Designing a nanobody against an HxlR-type helix-turn-helix protein

The surface covered by this nanobody was mostly one face of a helix near the end of the target chain, together with neighbouring loops. The target was an HTH hxlR-type domain-containing protein from Bacteroidota, possibly just one domain of it. All structures were computed, and each change in binding reflects how a prediction model rated that variant's interface, not a measurement.

Target sequence: MKDISHRSTCPVSFSLDFFGDKWTLLIVRDMILKGYTTFGDFQQSDEGIATNILTDRLKMLEKYGFVIKYPLAGKARTGYCLTEKGISLIPVVIELAIWGSDSECTEGTLNVAPKIEKGKDAYIQQLKKELTATLEAKKLLIAK

Starting nanobody: EVQLVESGGGLVQAGGSLRLSCVASGIDDDLGLAAWYRQPPGNERDWVATIMEEEDVYADSVKGRFTVSRDNAKNTLYLQMNSLEPEDTATYYCWDLEYGIWGQGTLVTVSS

The two are predicted to dock like this:
């Protein structure tokens, strides 16, 4: 697996070195908006990510500190949870959803517009509160 | 097999109260860390509350009205809902963080 290369000192270019493909931010979206945690969950997304691509993107997200892995009880399954660094991507995902919600770009079933119309910043803060609580709970499970 | 079964939903008038239960089966030890979510009709699933060891965490829209609790002897989680509003109408789900499983949900309808 190749390390991420740095193409310039531009912050937009730097960010695209992590998230400039068509899959990585969808995985993050699924963790933020759909509560997805397992490899099988991510495979069920409407966009149909291939197994090898999903494997590679989850490894990158873990390597660079956006997610942590944890064992799920009861079966030999691995869960993924956003770290504080990963949670910081919430505004990025929400802004992409806003841009994509222009009437020409989307008529899909995943619609965040009603929650954003009540207050974008409030919605983002609520998502941060939820996912921070999830991360703290997962840290307690891992520590056992 | 671990299963979560929610119950206690129903029709209630605005201002009323309901208590939801989530009974776990197939668990070797006490219920661990868990959360309540709700899905309003035609909308995405919303977070309601997370049960923590020291202090439970609530969504702002329910703080002060909803209280989570547990009864380890019965392997049951509770969601006490007071001062219900029509906007609380949703299917309510419990989620066990340790096992990564969801219940089937219980419908709450709040009429004006």
């Amino acid at each position: 697996m190749k390390d991420i290369s740095h193409r310039s000192t531009c912050p937009v270019s730097f960010s695209l070195d992590f998230f400039g493909d068509k899959w990585t931010l969808l995985i993050v979206r699924d963790m933020i908006l759909k509560g997805y945690t397992t490899f099988g969950d991510f495979q069920q997304s409407d966009e149909g990510i291939a197994t090898n691509i999903l494997t590679d993107r989850l490894k990158m997200l873990e390597k660079y500190g956006f997610v942590i892995k944890y064992p799920l009880a009861g079966k030999a399954r691995t869960g993924y949870c956003l770290t504080e660094k990963g949670i910081s991507l919430i505004p990025v995902v929400i802004e992409l959803a806003i841009w994509g919600s222009d009437s020409e770009c989307t008529e899909g079933t995943l619609n965040v517009a009603p929650k954003i119309e009540k207050g974008k910043d409030a919605y983002i803060q609520q998502l941060k509160k939820e996912l921070t609580a999830t991360l703290e709970a997962k840290k307690l499970l891992i520590a056992k | 097999e671990v299963q979560l079964v929610e119950s206690g939903g129903g029709l209630v008038q605005a201002g009323g109260s309901l208590r939801l239960s989530c009974v776990a089966s197939g668990i070797d030890d006490d219920l661990g860390l868990a959360a309540w979510y709700r899905q309003p009709p035609g909308n995405e699933r919303d977070w309601v509350a997370t049960i923590m060891e020291e202090e439970d965490v609530y969504a702002d829209s329910v703080k002060g009205r909803f209280t989570v609790s547990r009864d380890n002897a019965k392997n049951t989680l509770y969601l006490q809902m007071n001062s219900l509003e029509p906007e609380d109408t949703a299917t309510y789900y419990c989620w066990d963080l340790e096992y990564g499983i969801w219940g089937q949900g219980t419908l709450v309808t709040v009429s004006s």

Residues are numbered sequentially along each chain, not by an antibody scheme. Initially, the binder's framework met target K115, Q126, K129 and E130. Its CDR1 and CDR2 loops lay along the helix, while CDR3 reached the loop around target A73. Each candidate was built on and compared with the working design, the best so far.

The first candidate was L33F/M52I. In the binder, L33 of CDR1 had rested on target A137, L140 and L141, and M52 of CDR2 on target E136 and A137. The pair was expected to make a stronger binder and became the working design. F33 kept the leucine's partners, I52 lay against A133 and A137, and binder E53 gained a salt bridge with target K144. Both side chains plausibly suited this hydrophobic stretch, though neither could be credited alone.

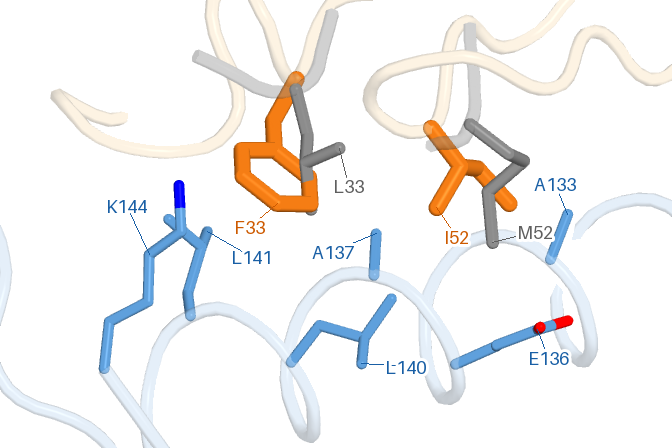
L33F/M52I near target A133, A137, L140 and L141, with old side chains gray, new ones orange and target residues blue. These views use one predicted model apiece and draw its polar contacts as dashes; the text follows the consensus of the predictions, so the two can differ.

F33R put a charge where the ring met target A137, L140 and L141. A far weaker binder was expected, and the substitution was dropped. The model could not place this candidate with confidence, probably because a nonpolar patch offers arginine nothing in exchange for the water it must shed.

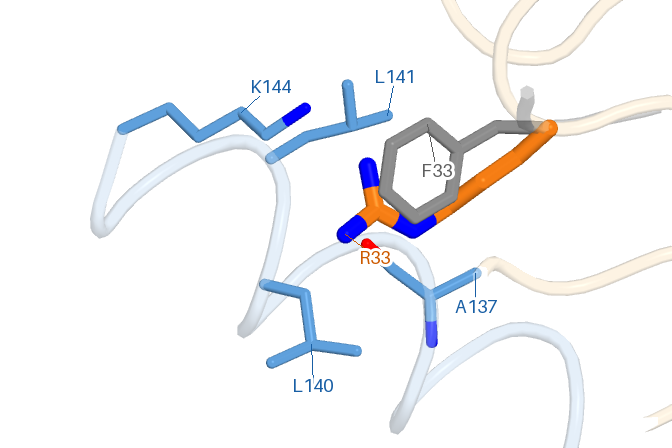
F33R laid onto the earlier pose, beside target A137, L140, L141 and K144.

G100L added a side chain in CDR3, where glycine only grazed target L72. This candidate was expected to bind more weakly and was set aside. Leucine did settle against L72, but binder E98 lost its backbone hydrogen bond with target A73, and binder Y99 left target G74. The added packing may not have repaid the disturbance to the loop.

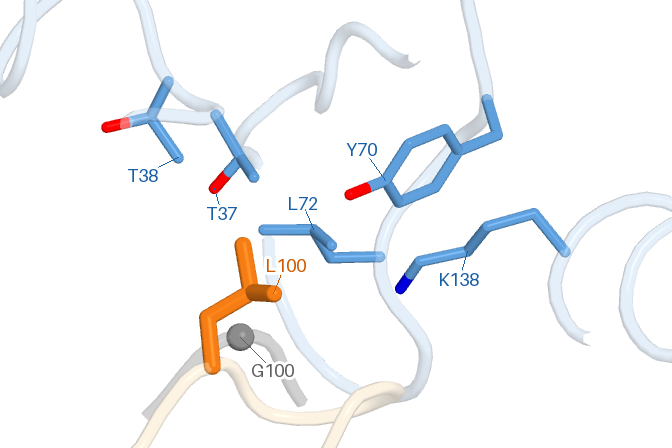
G100L with target T37, T38, Y70, L72 and K138.

E55K reversed the charge of a CDR2 residue that had no lasting contact with the target. The prediction was for a stronger binder, so K55 joined the working design. It formed a salt bridge with target E136, and binder I52 now touched E136 too. The likely benefit was replacing a like charge near that glutamate with an opposite one.

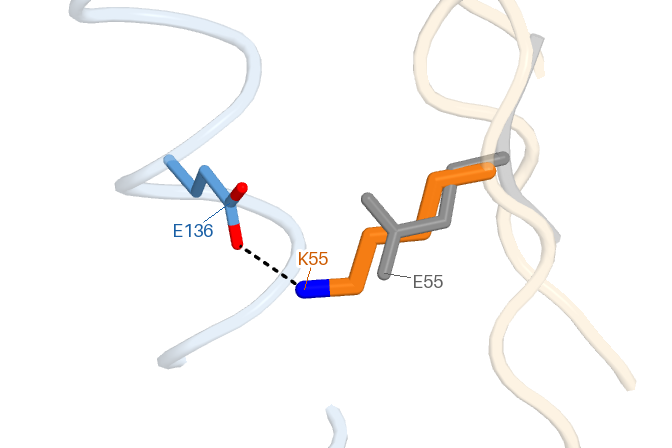
E55K and target E136.

G100E placed an acid at the glycine that brushed target L72. It was expected to be a stronger binder and was carried forward. E100 hydrogen bonded to target T37 and Y70, packed against them and L72, and made a salt bridge with K138. These polar partners apparently outweighed the loss of binder E98's backbone bond to A73 and binder L97's packing on T134 and K138.

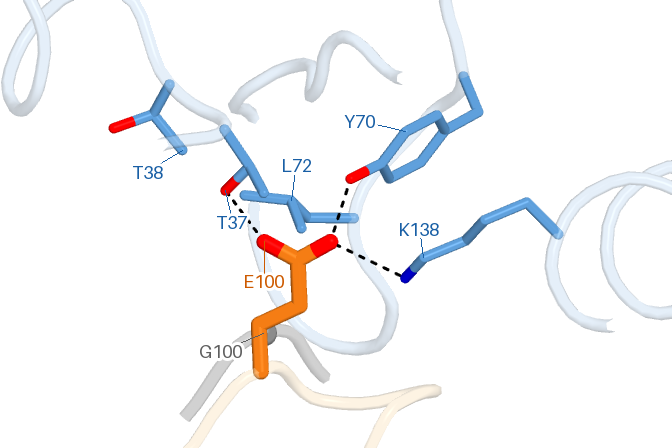
G100E among target T37, T38, Y70, L72 and K138.

E53D shortened the CDR2 acid that paired with target K144. Expected binding was about the same, and E53 stayed. Aspartate made no steady contact, which suggested that this salt bridge at the chain's end contributed little.

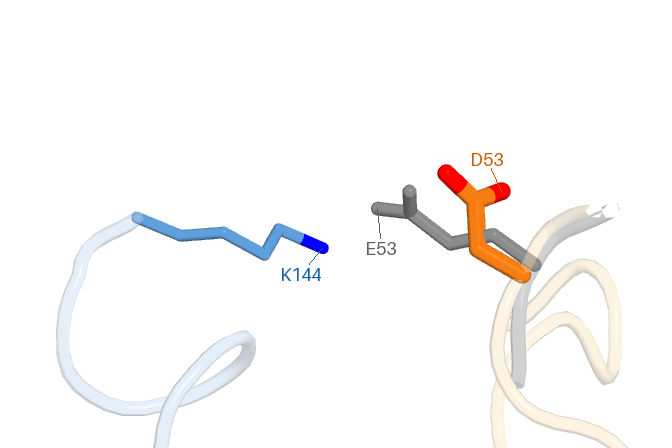
E53D and target K144.

K55R/Y58F altered two CDR2 residues: K55 paired with target E136, and Y58 had a backbone hydrogen bond to target K129. The candidate was expected to be neither stronger nor weaker and was not adopted. Both interactions survived, understandably, since arginine is also positive and a backbone bond needs no tyrosine hydroxyl.

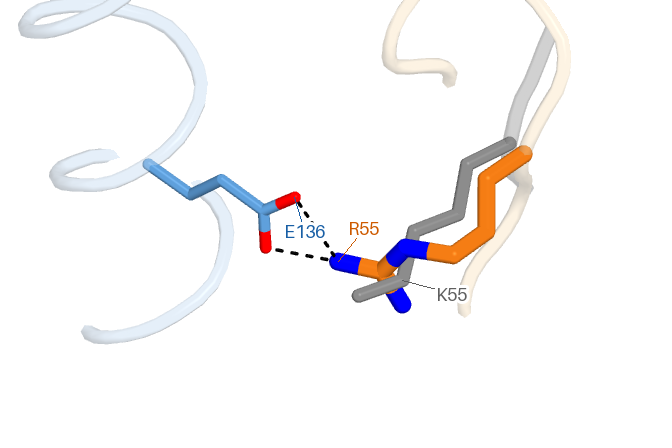
K55R and target E136.

T50Y/E98V changed CDR2's T50, which sat on target A133, and CDR3's E98, which lay against target A73 and L141. The result was expected to be a much weaker binder and was discarded. Y50 added packing on E130 and a hydrogen bond to T134, while V98 kept only L141. Binder I52 lost E136, and binder D60 lost some of its hold on Q126. The large ring may have crowded the helix, or valine may have loosened CDR3; the two effects could not be separated.

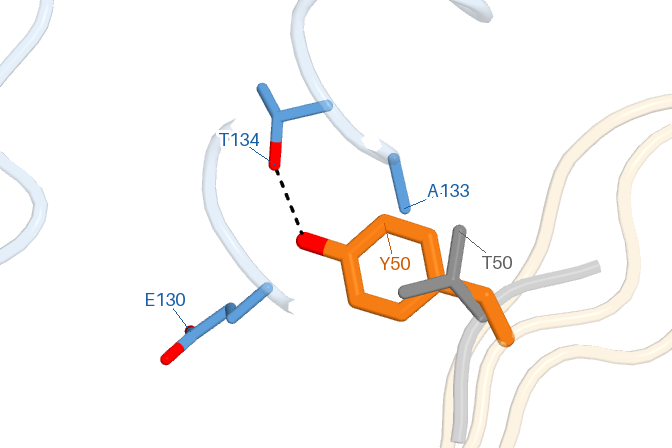
T50Y with target E130, A133 and T134.

Y99N removed the CDR3 ring that leaned on target A73. Predicted binding hardly moved, and Y99 was retained. Asparagine only skimmed A73, so the ring's packing was probably dispensable.

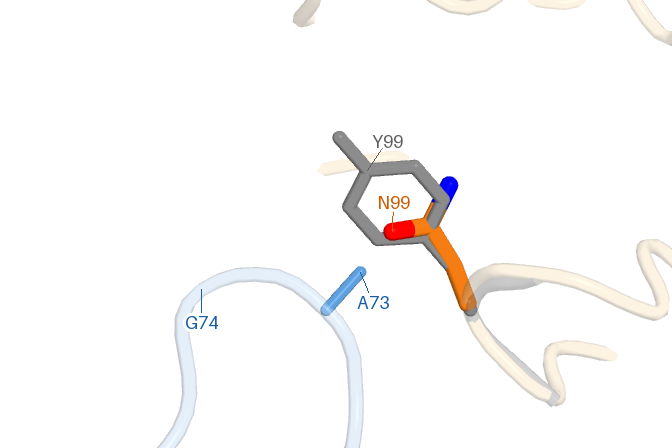
Y99N near target A73 and G74.

E100F replaced the binder glutamate that engaged target T37, Y70, L72 and K138. This was expected to be a far weaker binder, and the working design stood. No reliable pose emerged. Phenylalanine can supply neither the hydrogen bonds nor the charge, and may also have been too bulky.

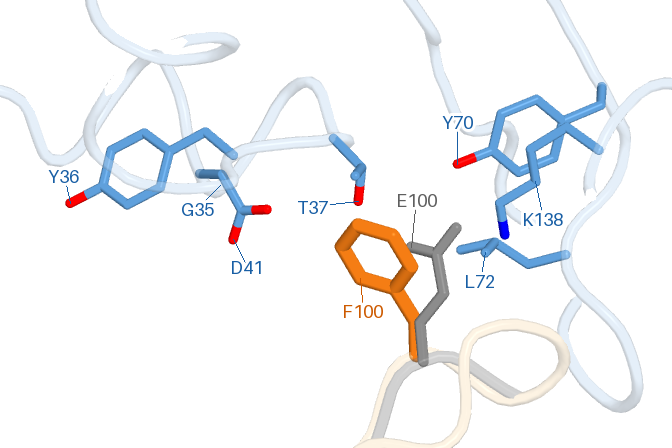
E100F laid onto the earlier pose, with target residues including T37, Y70, L72 and K138.

E100Y exchanged the same glutamate, with its bonds to target T37, Y70 and K138, for a ring bearing a hydroxyl. Much weaker binding was predicted, so E100 remained. Tyrosine hydrogen bonded to target D41 and the G35 backbone and packed on T37, T38, D41 and L72, while binder E98 regained its bond to A73. These contacts apparently could not replace those with Y70 and K138.

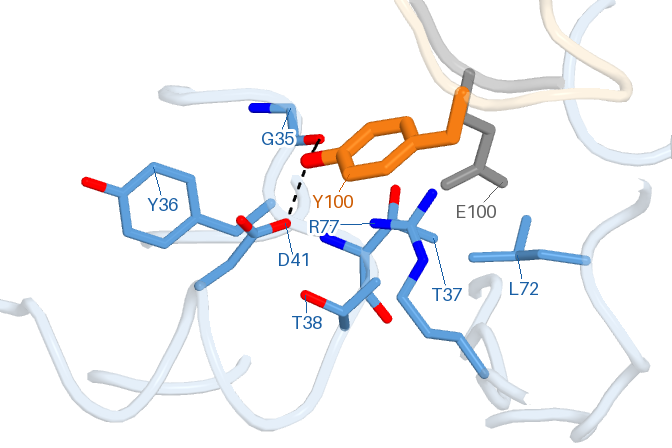
E100Y with target residues including G35, T37, T38, D41 and L72.

V57A trimmed a CDR2 side chain resting on target K129 and A133. The expectation was a far weaker binder, and valine was kept. Alanine had no stable contact, and the pose shifted, breaking binder E53's link to K144, Y58's to K129 and D60's hydrogen bond to Q126. Valine's modest bulk seemed to seat the nanobody on the helix.

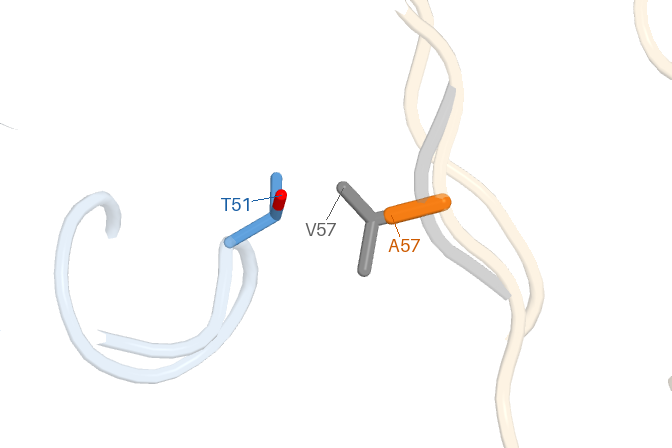
V57A near target T51, with the old binder laid onto the new pose.

T50I made the binder residue over target A133 more hydrophobic. It was expected to bind about equally well and was not taken up. Isoleucine added packing on target E130, and binder L97 touched T134. However, framework Y37 lost its packing on E130, and framework D46 came near that like charge, so gains and losses may have cancelled.

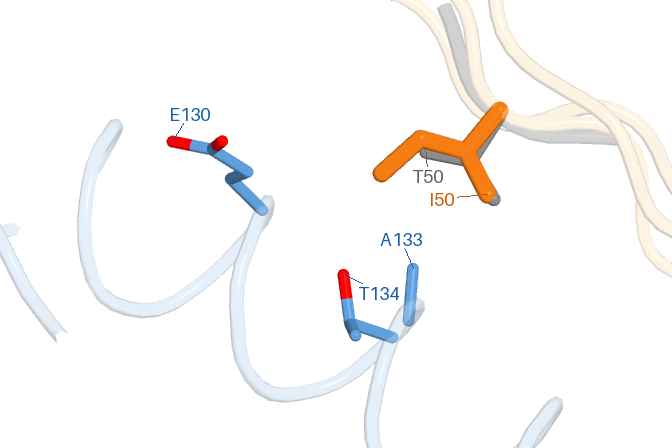
T50I with target E130, A133 and T134.

L97I/E100G changed CDR3's L97, which had a backbone hydrogen bond to target K138, and removed the glutamate bound to T37, Y70 and K138. The pair was expected to give a weaker binder and was left behind. I97 kept the backbone bond and packed on A137 and K138, and the loop recovered earlier contacts with A73 and G74. G100 merely brushed L72. Given the earlier gain from G100E, reversing it could explain the decline.

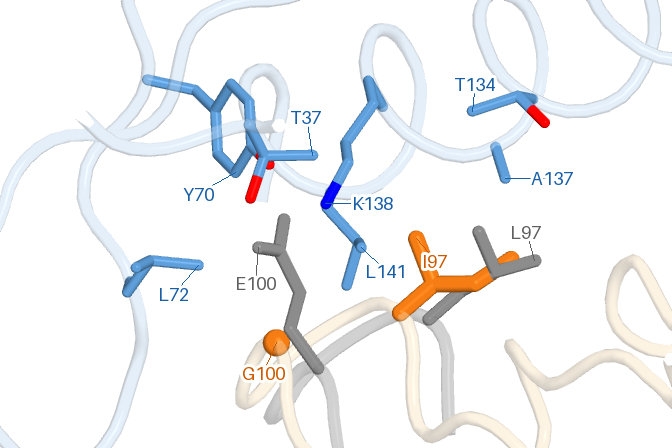
L97I/E100G with target residues including T37, Y70, L72, A137 and K138.

L97A/E100Q shrank the leucine whose backbone bonded to target K138 and neutralised the glutamate paired with that lysine. A much weaker binder was expected, and neither substitution was kept. The model found no convincing placement, so contacts could not show which change mattered more.

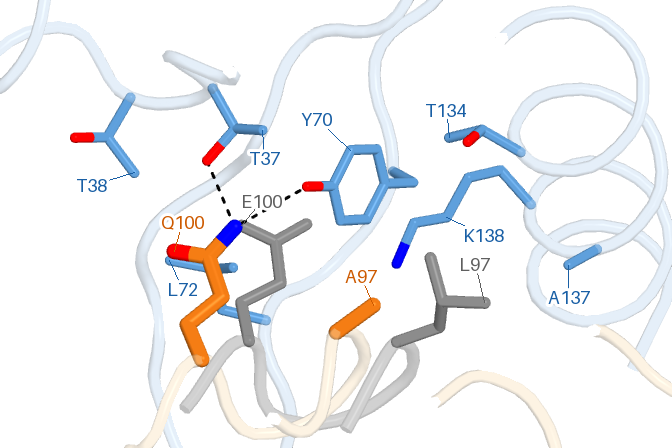
L97A/E100Q with target residues including T37, Y70, T134, A137 and K138.

K55V/E100Q removed the binder charges that paired with target E136 and K138, respectively. This candidate was expected to be a weaker binder and was passed over. V55 made no lasting contact, whereas Q100 hydrogen bonded to T37, Y70 and K138 and still packed on L72. Losing either salt bridge could have been responsible. Glutamine's fit here hinted that L97A had contributed to the previous candidate's larger drop.

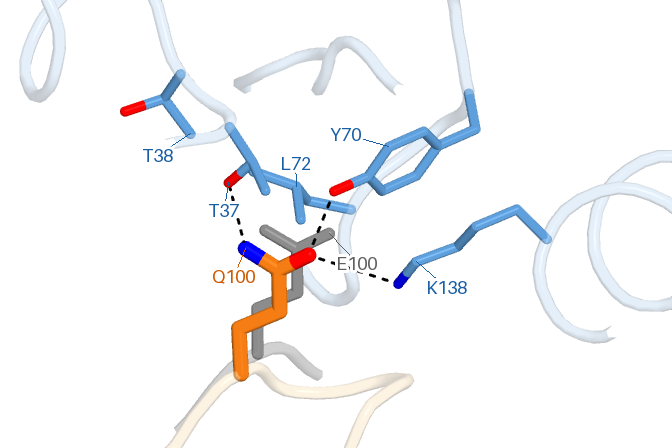
E100Q with target T37, T38, Y70, L72 and K138.

E100D kept the charge but shortened the side chain that reached target T37, Y70, L72 and K138. Weaker binding was expected, and glutamate stayed. Aspartate held on to T37 and L72 but missed Y70 and K138, although binder W95 and L97 gained packing on T134. Reach therefore seemed to matter as well as charge.

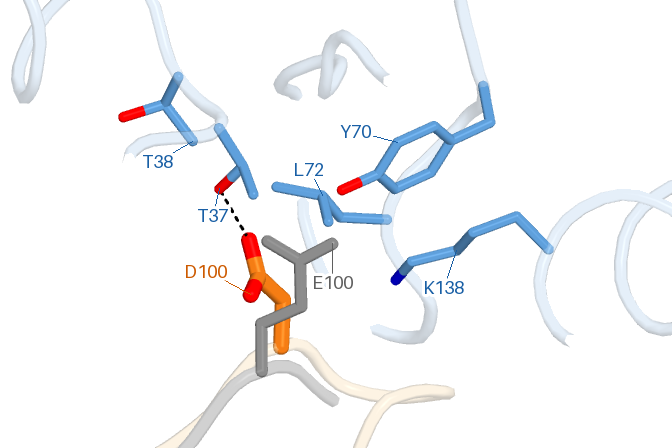
E100D with target T37, T38, Y70, L72 and K138.

The best design overall carried L33F/M52I/E55K/G100E. Its interface was modelled with confidence, and it was expected to be a far stronger binder than the starting nanobody.

Final nanobody: EVQLVESGGGLVQAGGSLRLSCVASGIDDDLGFAAWYRQPPGNERDWVATIIEEKDVYADSVKGRFTVSRDNAKNTLYLQMNSLEPEDTATYYCWDLEYEIWGQGTLVTVSS

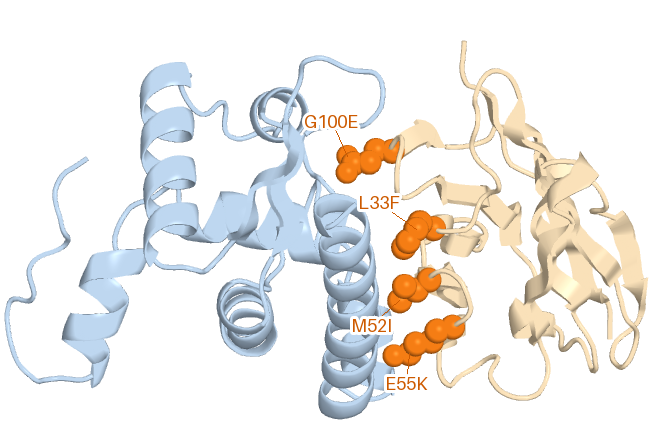
The final complex, with the target pale blue, the binder pale orange and side chains that differ from the start as orange spheres.

For this target, the predictions favored a hydrophobic core along the helix, flanked by matched charges. That meant binder F33 over target A137, L140 and L141, I52 over A133 and A137, and V57 against K129 and A133. They favored lysine or arginine at binder position 55, facing target E136, and above all glutamate at 100, long enough to reach T37, Y70 and K138. Framework Y37, D46, W47 and D60 supplied further contacts but were never varied, while positions 53, 58 and 99 tolerated the changes tried, as did 50 with isoleucine. The predictions argued against arginine at 33, alanine at 57, and leucine, an aromatic ring or a shorter acid at 100. T50Y/E98V and L97A/E100Q were also disfavored, though only as pairs.